# Refining a minibinder against phosphopantetheine adenylyltransferase

The target was phosphopantetheine adenylyltransferase from *Lachnoclostridium phytofermentans*, an enzyme of coenzyme A biosynthesis. The site comprised an exposed strand edge and its neighbouring helices.

Target sequence: MKIGIYPGSFDPVTLGHLDVIRRSAKIMDELVIGVLANSSKTPLFTVEERVKLLECVVKDIPNVKVVAFDGLTVDFAKKLGAKFLIRGLRAITDFEYELQIAQTNHKLDEEIDTVFFTTSVEYSYLSSSIVKEIASYGGDISKFVPNSIIQVIYDKYNGKRSE

Starting minibinder, 68 residues: EDEAKKLLTKYLGFEDEEELSKYFKKVVFREEEVGGEIYEIFEAYFNDDDDDDDDKPDMIIATPKRNR

Predicted structure:
């Protein structure tokens, strides 16, 4: 009955994302992690790779599914019968800005509301961009991503020698 | 407030307030205007987060107040 969508690029998933996933999965009957297939950014991982990484990371959480999608998040949520969009709030994230986005989504589909989860203090500044930057210099990312994906991240940069 | 927990229990589809209280120690209700519409805001605090500052909710739900 309570189906939540947690949309994002997850390129890659971080411990901050996993914190939101675990906490929202406790409240929802089903949580669907929606991996955005089309992005204007240059992703480190393909959408298929990001889905697989997420499936590995959340395999111990029984009510979580991972699905790639494109287009409007509200259309995706409607197709799944989801009533809730999950958003994380980091320490530097402006709640009023996020609420304006939630209002826009609600105007597109009045049956959809947004649930915000504030991240734990230790993850308040953590982003996929920061992880990628550290990893690109060979820095230690073990405190920022699930252990199961650490080597996969490094392997992306080892396969890209000099460009 | 007790009414905030009762409303959130129904909104999230929990069976009763006791089930909700397994997850949340506190729920605060407020209203906020965004883009000319009034939103009902539920601010909820998890039971297992007792070392954090209680000024910040762990979960926030925002829903329009009426049939608009």
């Amino acid at each position: 009955m309570k189906i939540g969508i947690y949309p994002g690029s997850f390129d890659p998933v971080t411990l901050g994302h996993l914190d939101v996933i675990r906490r929202s999965a406790k409240i929802m009957d089903e949580l669907v992690i929606g991996v955005l297939a089309n992005s204007s950014k240059t992703p480190l991982f393909t959408v298929e790779e990001r889905v697989k990484l997420l499936e590995c990371v959340v395999k111990d959480i029984p009510n979580v599914k991972v699905v790639a999608f494109d287009g409007l998040t509200v259309d995706f949520a409607k197709k799944l019968g989801a009533k809730f969009l999950i958003r994380g709030l980091r320490a530097i994230t402006d709640f009023e800005y996020e609420l304006q986005i939630a209002q826009t989504n609600h105007k597109l589909d009045e049956e959809i509301d947004t649930v915000f989860f504030t991240t734990s203090v230790e993850y308040s500044y953590l982003s996929s961009s920061i992880v990628k930057e550290i990893a690109s210099y060979g820095g230690d990312i073990s405190k920022f991503v699930p252990n199961s994906i650490i080597q996969v991240i490094y392997d992306k940069y080892n396969g890209k020698r000099s460009e | 407030e007790d009414e905030a927990k009762k409303l959130l229990t129904k909104y999230l589809g929990f069976e009763d307030e006791e089930e909700l209280s397994k997850y949340f120690k506190k729920v605060v209700f407020r209203e906020e205007e965004v883009g000319g519409e009034i939103y009902e805001i539920f601010e909820a605090y998890f039971n297992d987060d007792d070392d954090d500052d209680d000024d910040k909710p762990d979960m926030i739900i925002a829903t329009p107040k009426r049939n608009r």

The binder's third strand paired with the target's backbone at Phe116 and Thr118, flanked by target helices bearing Arg23 to Ile27 and Phe95 to Lys107. All structures and binding changes here were computed, not measured. Each design was made from the incumbent, the best design up to that point.

## Design 1

Methionine in place of Phe24 and glutamine in place of Tyr39 removed binder rings that rested on target Ile27 and Gln103, respectively. The pair was predicted to be tolerated, and the starting design remained the incumbent. Both new side chains only grazed their partners, suggesting that neither ring was essential.

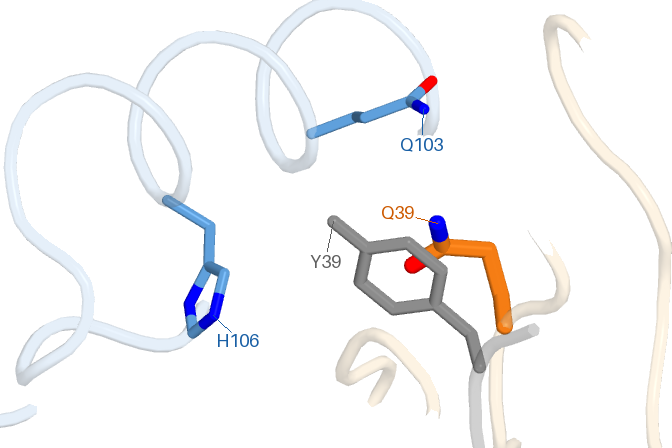
Glutamine in place of Tyr39, with the old side chain gray, the new one orange, and target Gln103 and His106 blue. The close-ups each come from a single predicted structure, whose polar contacts are dashed; the text follows the consensus of the predictions, so the two can differ.

## Design 2

This design carried lysine in place of Glu32, aspartate in place of Pro57 and valine in place of Ile60. The glutamate lay near target Glu96, the proline's backbone hydrogen-bonded to target Thr118, and the isoleucine covered target Phe95 and Phe116. Predicted binding was weaker, and the mutations were dropped. The binder could not be placed reliably, so lost hydrophobic packing at position 60 was only one possible cause.

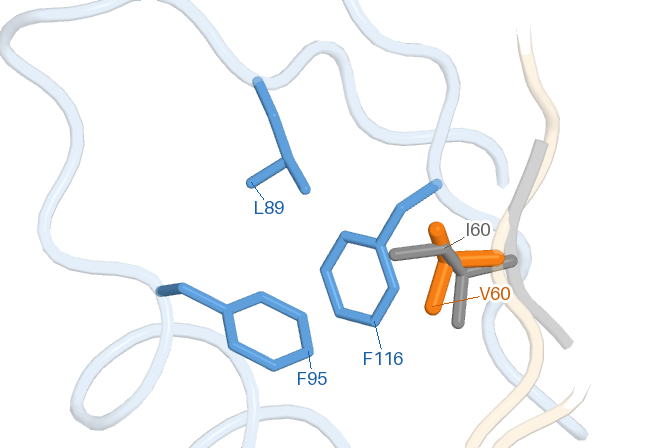
Valine in place of Ile60, beside target Leu89, Phe95 and Phe116.

## Design 3

Tyrosine went in place of Phe14, which brushed target Ile27, and proline in place of Asp58, which formed a salt bridge with target Arg23 and paired with target Thr118. The combination was predicted to be damaging and was discarded. No dependable binding geometry emerged. Proline lacks an amide hydrogen and may have disrupted strand pairing, although it was not tested alone.

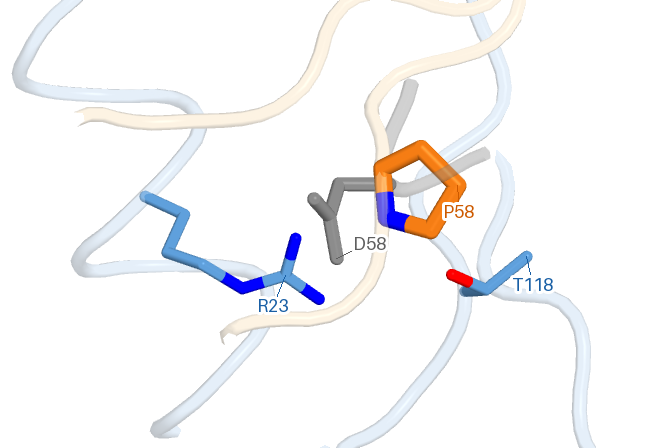
Proline in place of Asp58, with target Arg23 and Thr118.

## Design 4

Next came arginine in place of Tyr11 and valine in place of Ile61. The tyrosine lay against target Phe84 and hydrogen-bonded to target Asp113, while the isoleucine touched target Val115. Predicted affinity increased, making this the incumbent. The valine kept its partner, the arginine made only glancing contact, and binder Thr63 settled against target Asp113. The strand may have seated better, but the contacts did not clearly explain the gain.

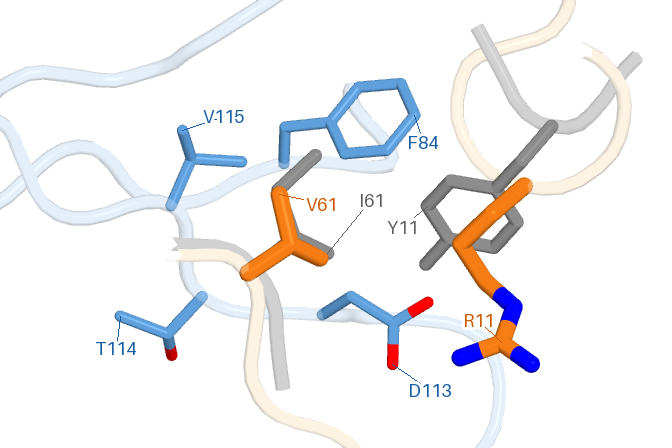
Arginine in place of Tyr11 and valine in place of Ile61, near target Phe84, Asp113 and Val115.

## Design 5

The mutations were tyrosine in place of Phe46, tyrosine in place of Lys56 and serine in place of Asp58. The phenylalanine contacted target Arg23 and Phe117, the lysine had no steady partner, and the aspartate's backbone bonded to target Arg23 and Thr118. The modelled interface deteriorated, and the incumbent stood. The serine preserved the backbone bonds, while binder Tyr46 hydrogen-bonded to target Arg23 but left target Phe117, perhaps a poor trade.

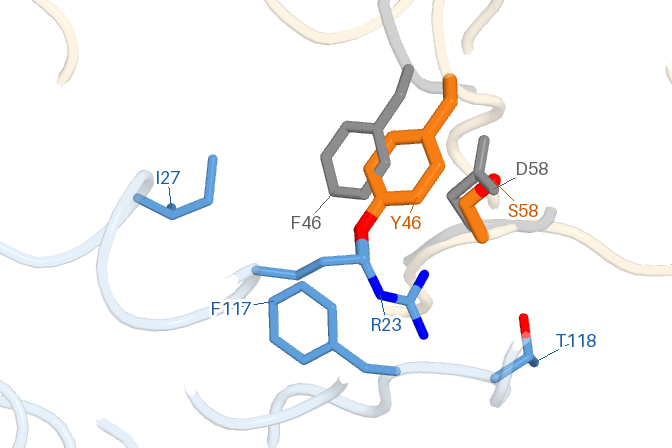
Serine in place of Asp58 and tyrosine in place of Phe46, with target Arg23, Phe117 and Thr118.

## Design 6

Aspartate in place of Glu1, which had no steady target contact, accompanied tryptophan in place of Tyr39, which touched and hydrogen-bonded to target Leu99 and Gln103. Predicted binding was stronger, and both were carried forward. The aspartate stayed free, whereas the tryptophan spread across target Leu99, Ala102 and Gln103. Its broader ring probably outweighed the lost hydrogen bonds, which also fitted the earlier tolerance of glutamine without them.

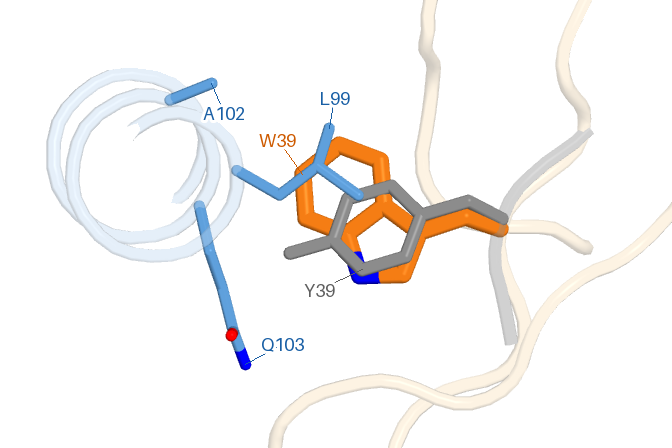
Tryptophan in place of Tyr39, against target Leu99, Ala102 and Gln103.

## Design 7

Two binder loops changed, with asparagine in place of Gly35, which skimmed target Gln103, and serine in place of Asp49, which lacked a partner. Predicted affinity was essentially unchanged, and neither was kept. The asparagine only brushed target Gln100 and Gln103, apparently too lightly to matter.

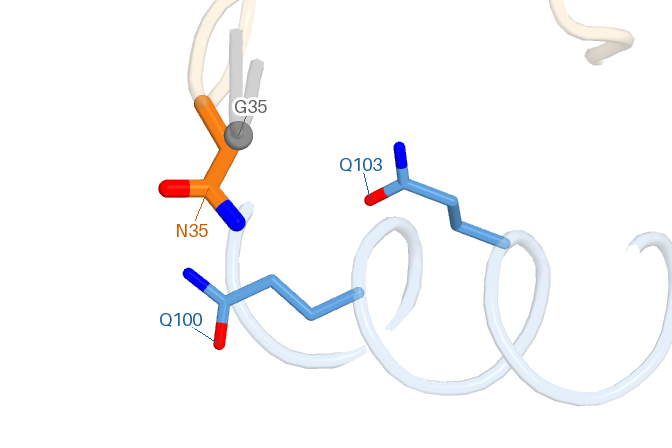
Asparagine in place of Gly35, near target Gln100 and Gln103.

## Design 8

Glutamate in place of Asp54 and arginine in place of Lys65 altered binder loop residues with no lasting target contact. The mutations were predicted to be tolerated, leaving the incumbent unchanged. Both conserved charge and neither found a partner, which probably explained the indifference.

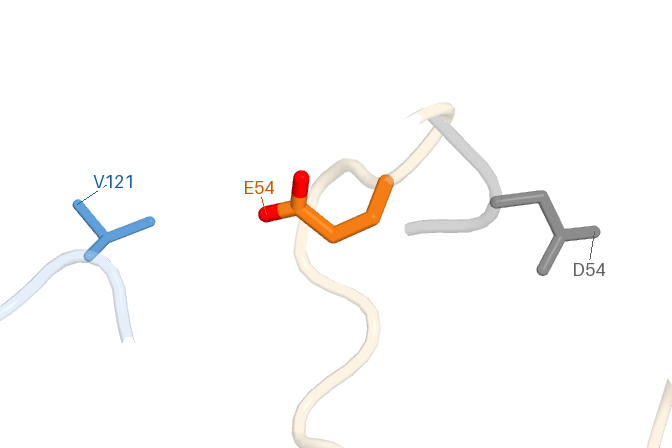
Glutamate in place of Asp54 near target Val121, with the old binder superimposed on the new pose.

## Design 9

This design combined glutamine in place of Leu12, glutamate in place of Tyr23, glycine in place of Val34 and aspartate in place of Glu37. The first three originals contacted target Phe84, Ile27 and Leu99, respectively, and the fourth grazed target Gln103 and Lys107. By the model, it was far less likely to bind, and it was discarded. No reliable complex was predicted, plausibly because hydrophobic contacts across the site were removed together.

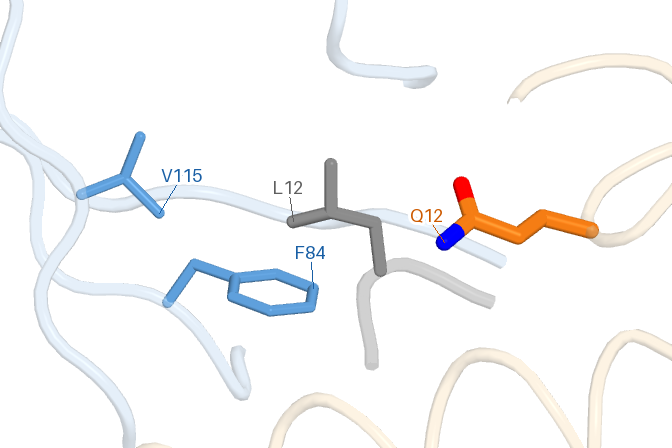
Glutamine in place of Leu12 near target Phe84 and Val115, with the variant superimposed on the earlier pose.

## Design 10

Arginine went in place of Glu32, which sat near the like-charged target Glu96, alongside serine in place of the partnerless Asp49. Predicted binding stayed about level, and the incumbent remained. The arginine formed a salt bridge with target Glu96. Such pairs often yield little at a surface, where water competes for both charges, and that may have applied here.

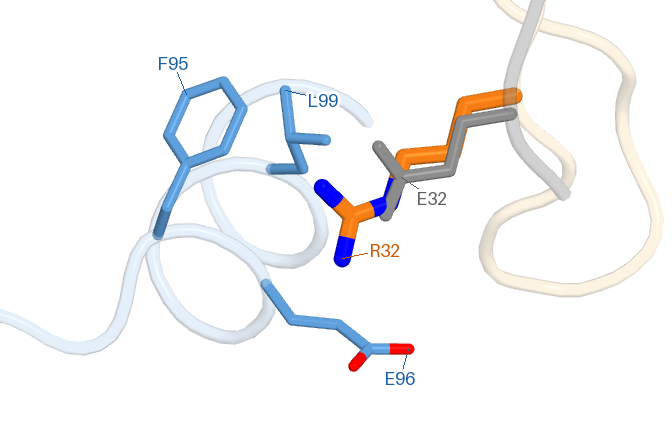
Arginine in place of Glu32, with target Phe95, Glu96 and Leu99.

## Design 11

Methionine in place of Phe14 removed a ring lying on target Lys2, and valine in place of Asp58 removed the charge paired with target Arg23. Predicted affinity decreased, so neither was retained. The methionine scarcely reached the target, and the valine kept only the backbone hydrogen bonds. Both gave up a side-chain interaction without replacing it, and either could have been responsible.

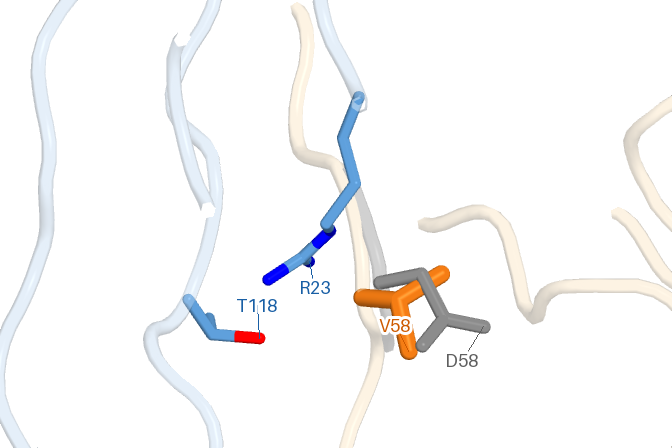
Valine in place of Asp58, beside target Arg23 and Thr118.

## Design 12

The binder received serine in place of Asp16, arginine in place of Glu32, asparagine in place of Gly35 and serine in place of Thr63. The aspartate had no partner, the glutamate and glycine lay near target Glu96 and Gln103, and the threonine hydrogen-bonded to target Asp113. The modelled interface improved, and this became the incumbent.

The arginine bridged to target Glu96, while the asparagine and the backbone of binder Val34 hydrogen-bonded to target Gln103. Binder Ser63 kept its contact but lost the hydrogen bond. Because the arginine and asparagine had each appeared in neutral designs, the gain may have required their combination or the serines.

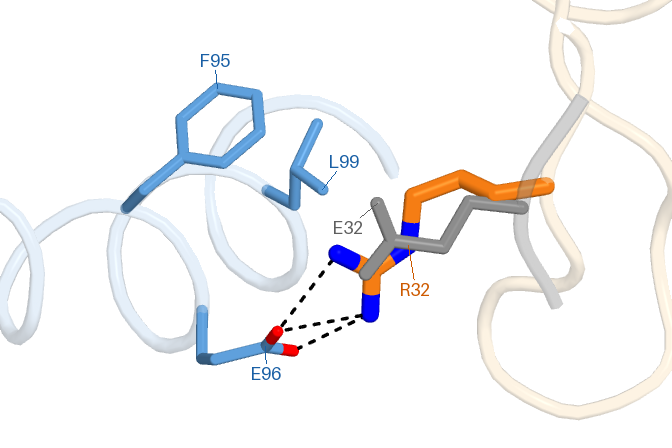
Arginine in place of Glu32, near target Phe95, Glu96 and Leu99.

## Design 13

This design had serine in place of Asp49, tryptophan in place of Asp58 and arginine in place of Lys65. Of these binder residues, only Asp58 engaged the target, through its backbone bonds and its salt bridge to target Arg23. The set was predicted to be advantageous and was carried forward.

The tryptophan preserved the backbone bonds and lay against target Arg23, Lys26, Ile27 and Phe117, taking over the last two from binder Phe46. It was the likeliest contributor, though not tested alone. Proline, serine and valine here had all accompanied predicted losses, suggesting that a large ring supplied packing they could not.

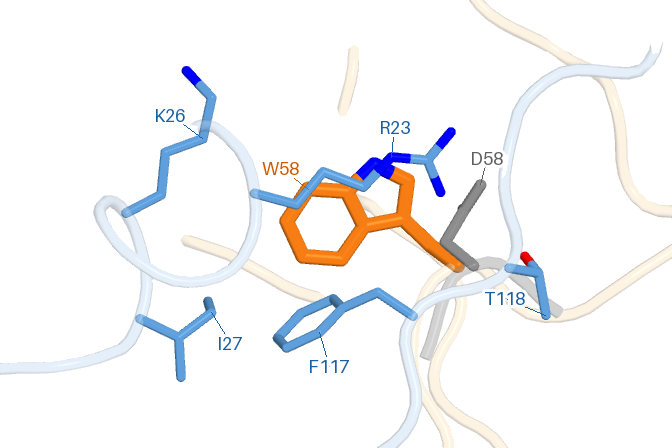
Tryptophan in place of Asp58, among target Arg23, Lys26, Ile27, Phe117 and Thr118.

## Design 14

The mutations were aspartate in place of Gly13, glutamine in place of Val34, methionine in place of Ile41 and threonine in place of Ala62. The glycine grazed target Lys2, the valine and isoleucine shared target Leu99, and the alanine paired with target Thr114. Predicted binding was weaker, and the incumbent held.

The aspartate gained a salt bridge to target Lys83, the glutamine and threonine added hydrogen bonds, and the methionine shifted to target Phe95. These contacts did not explain the loss, though burying polar groups around target Leu99 may have been costly.

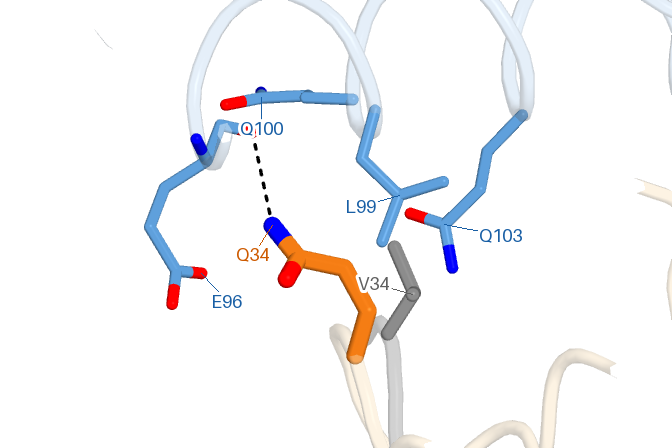
Glutamine in place of Val34, with target Glu96, Leu99, Gln100 and Gln103.

## Design 15

Lysine went in place of Val34, which rested on target Leu99, Gln100 and Gln103, and glutamine in place of Phe46, which by then only brushed target Lys26. The model made this design less likely to bind, and it was dropped. The lysine bridged to target Glu96, but the glutamine found no partner, binder Trp39 lost target His106, and binder Ile41 lost target Leu99. Disturbed packing may have outweighed the new charge pair.

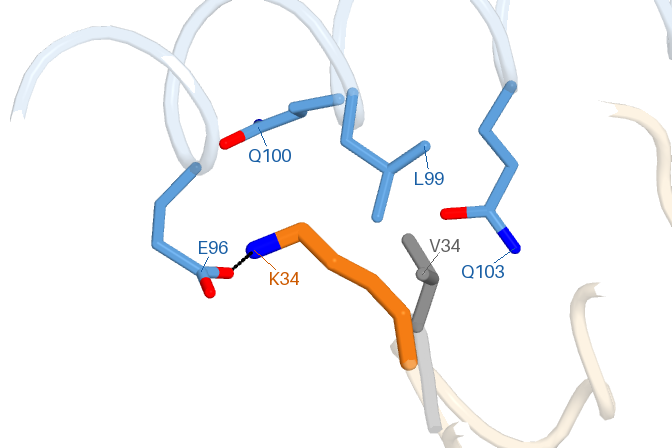
Lysine in place of Val34, beside target Glu96, Leu99, Gln100 and Gln103.

## Design 16

Threonine in place of Pro57 altered a residue whose backbone bonded to target Thr118, and alanine in place of Val61 shortened one lying on target Val115. The modelled interface deteriorated, and neither was kept. The alanine lost that packing, while the threonine moved against target Arg23 and binder Trp58 lost its hold there. Either mutation could have unsettled the paired strand.

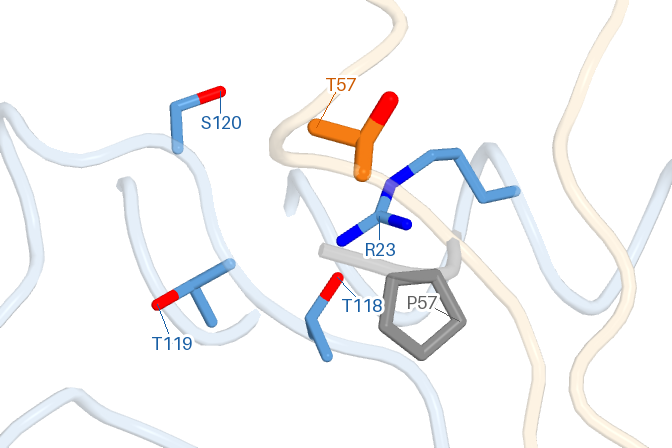
Threonine in place of Pro57 near target Arg23, Thr118 and Thr119, with the old binder superimposed on the new pose.

## What the predictions favored

Design 13 was the best overall, combining its mutations with those of designs 4, 6 and 12. Its interface was confidently modelled, and its predicted binding was far stronger than at the start.

Final sequence: DDEAKKLLTKRLGFESEEELSKYFKKVVFREREVNGEIWEIFEAYFNDSDDDDDDKPWMIVASPRRNR

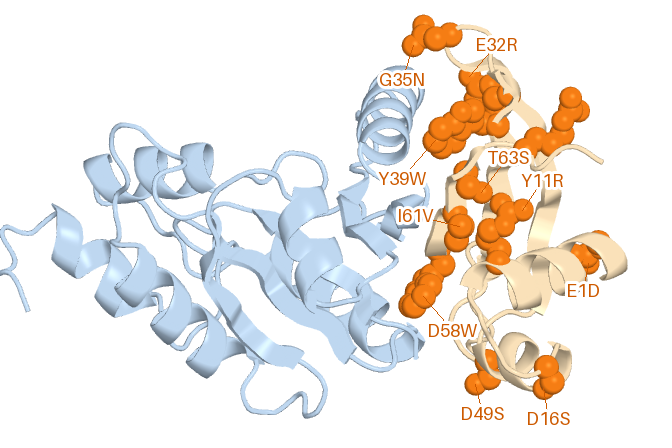
The final complex, with the target pale blue, the binder pale orange and side chains that differ from the start as orange spheres.

The predictions favored a binder strand paired with target Thr114, Phe116 and Thr118, with hydrophobic side chains at binder positions 59 to 61. At 61, valine sufficed, whereas alanine accompanied a loss. Broad aromatic rings suited the flanking helices, with binder Trp58 near target Ile27 and binder Trp39 over target Ala102, Gln103 and His106.

The preferred binder also kept nonpolar surface at Leu12, Phe14, Tyr23, Val34 and Ile41, and offered Arg32, Asn35 and Glu37 to target Glu96, Gln103 and Lys107, respectively. The model disfavored designs with proline or small side chains replacing aspartate at binder position 58, glycine or long polar residues at 34, or several hydrophobic contacts removed together, although each came with other mutations. An added salt bridge was not enough to ensure stronger predicted binding.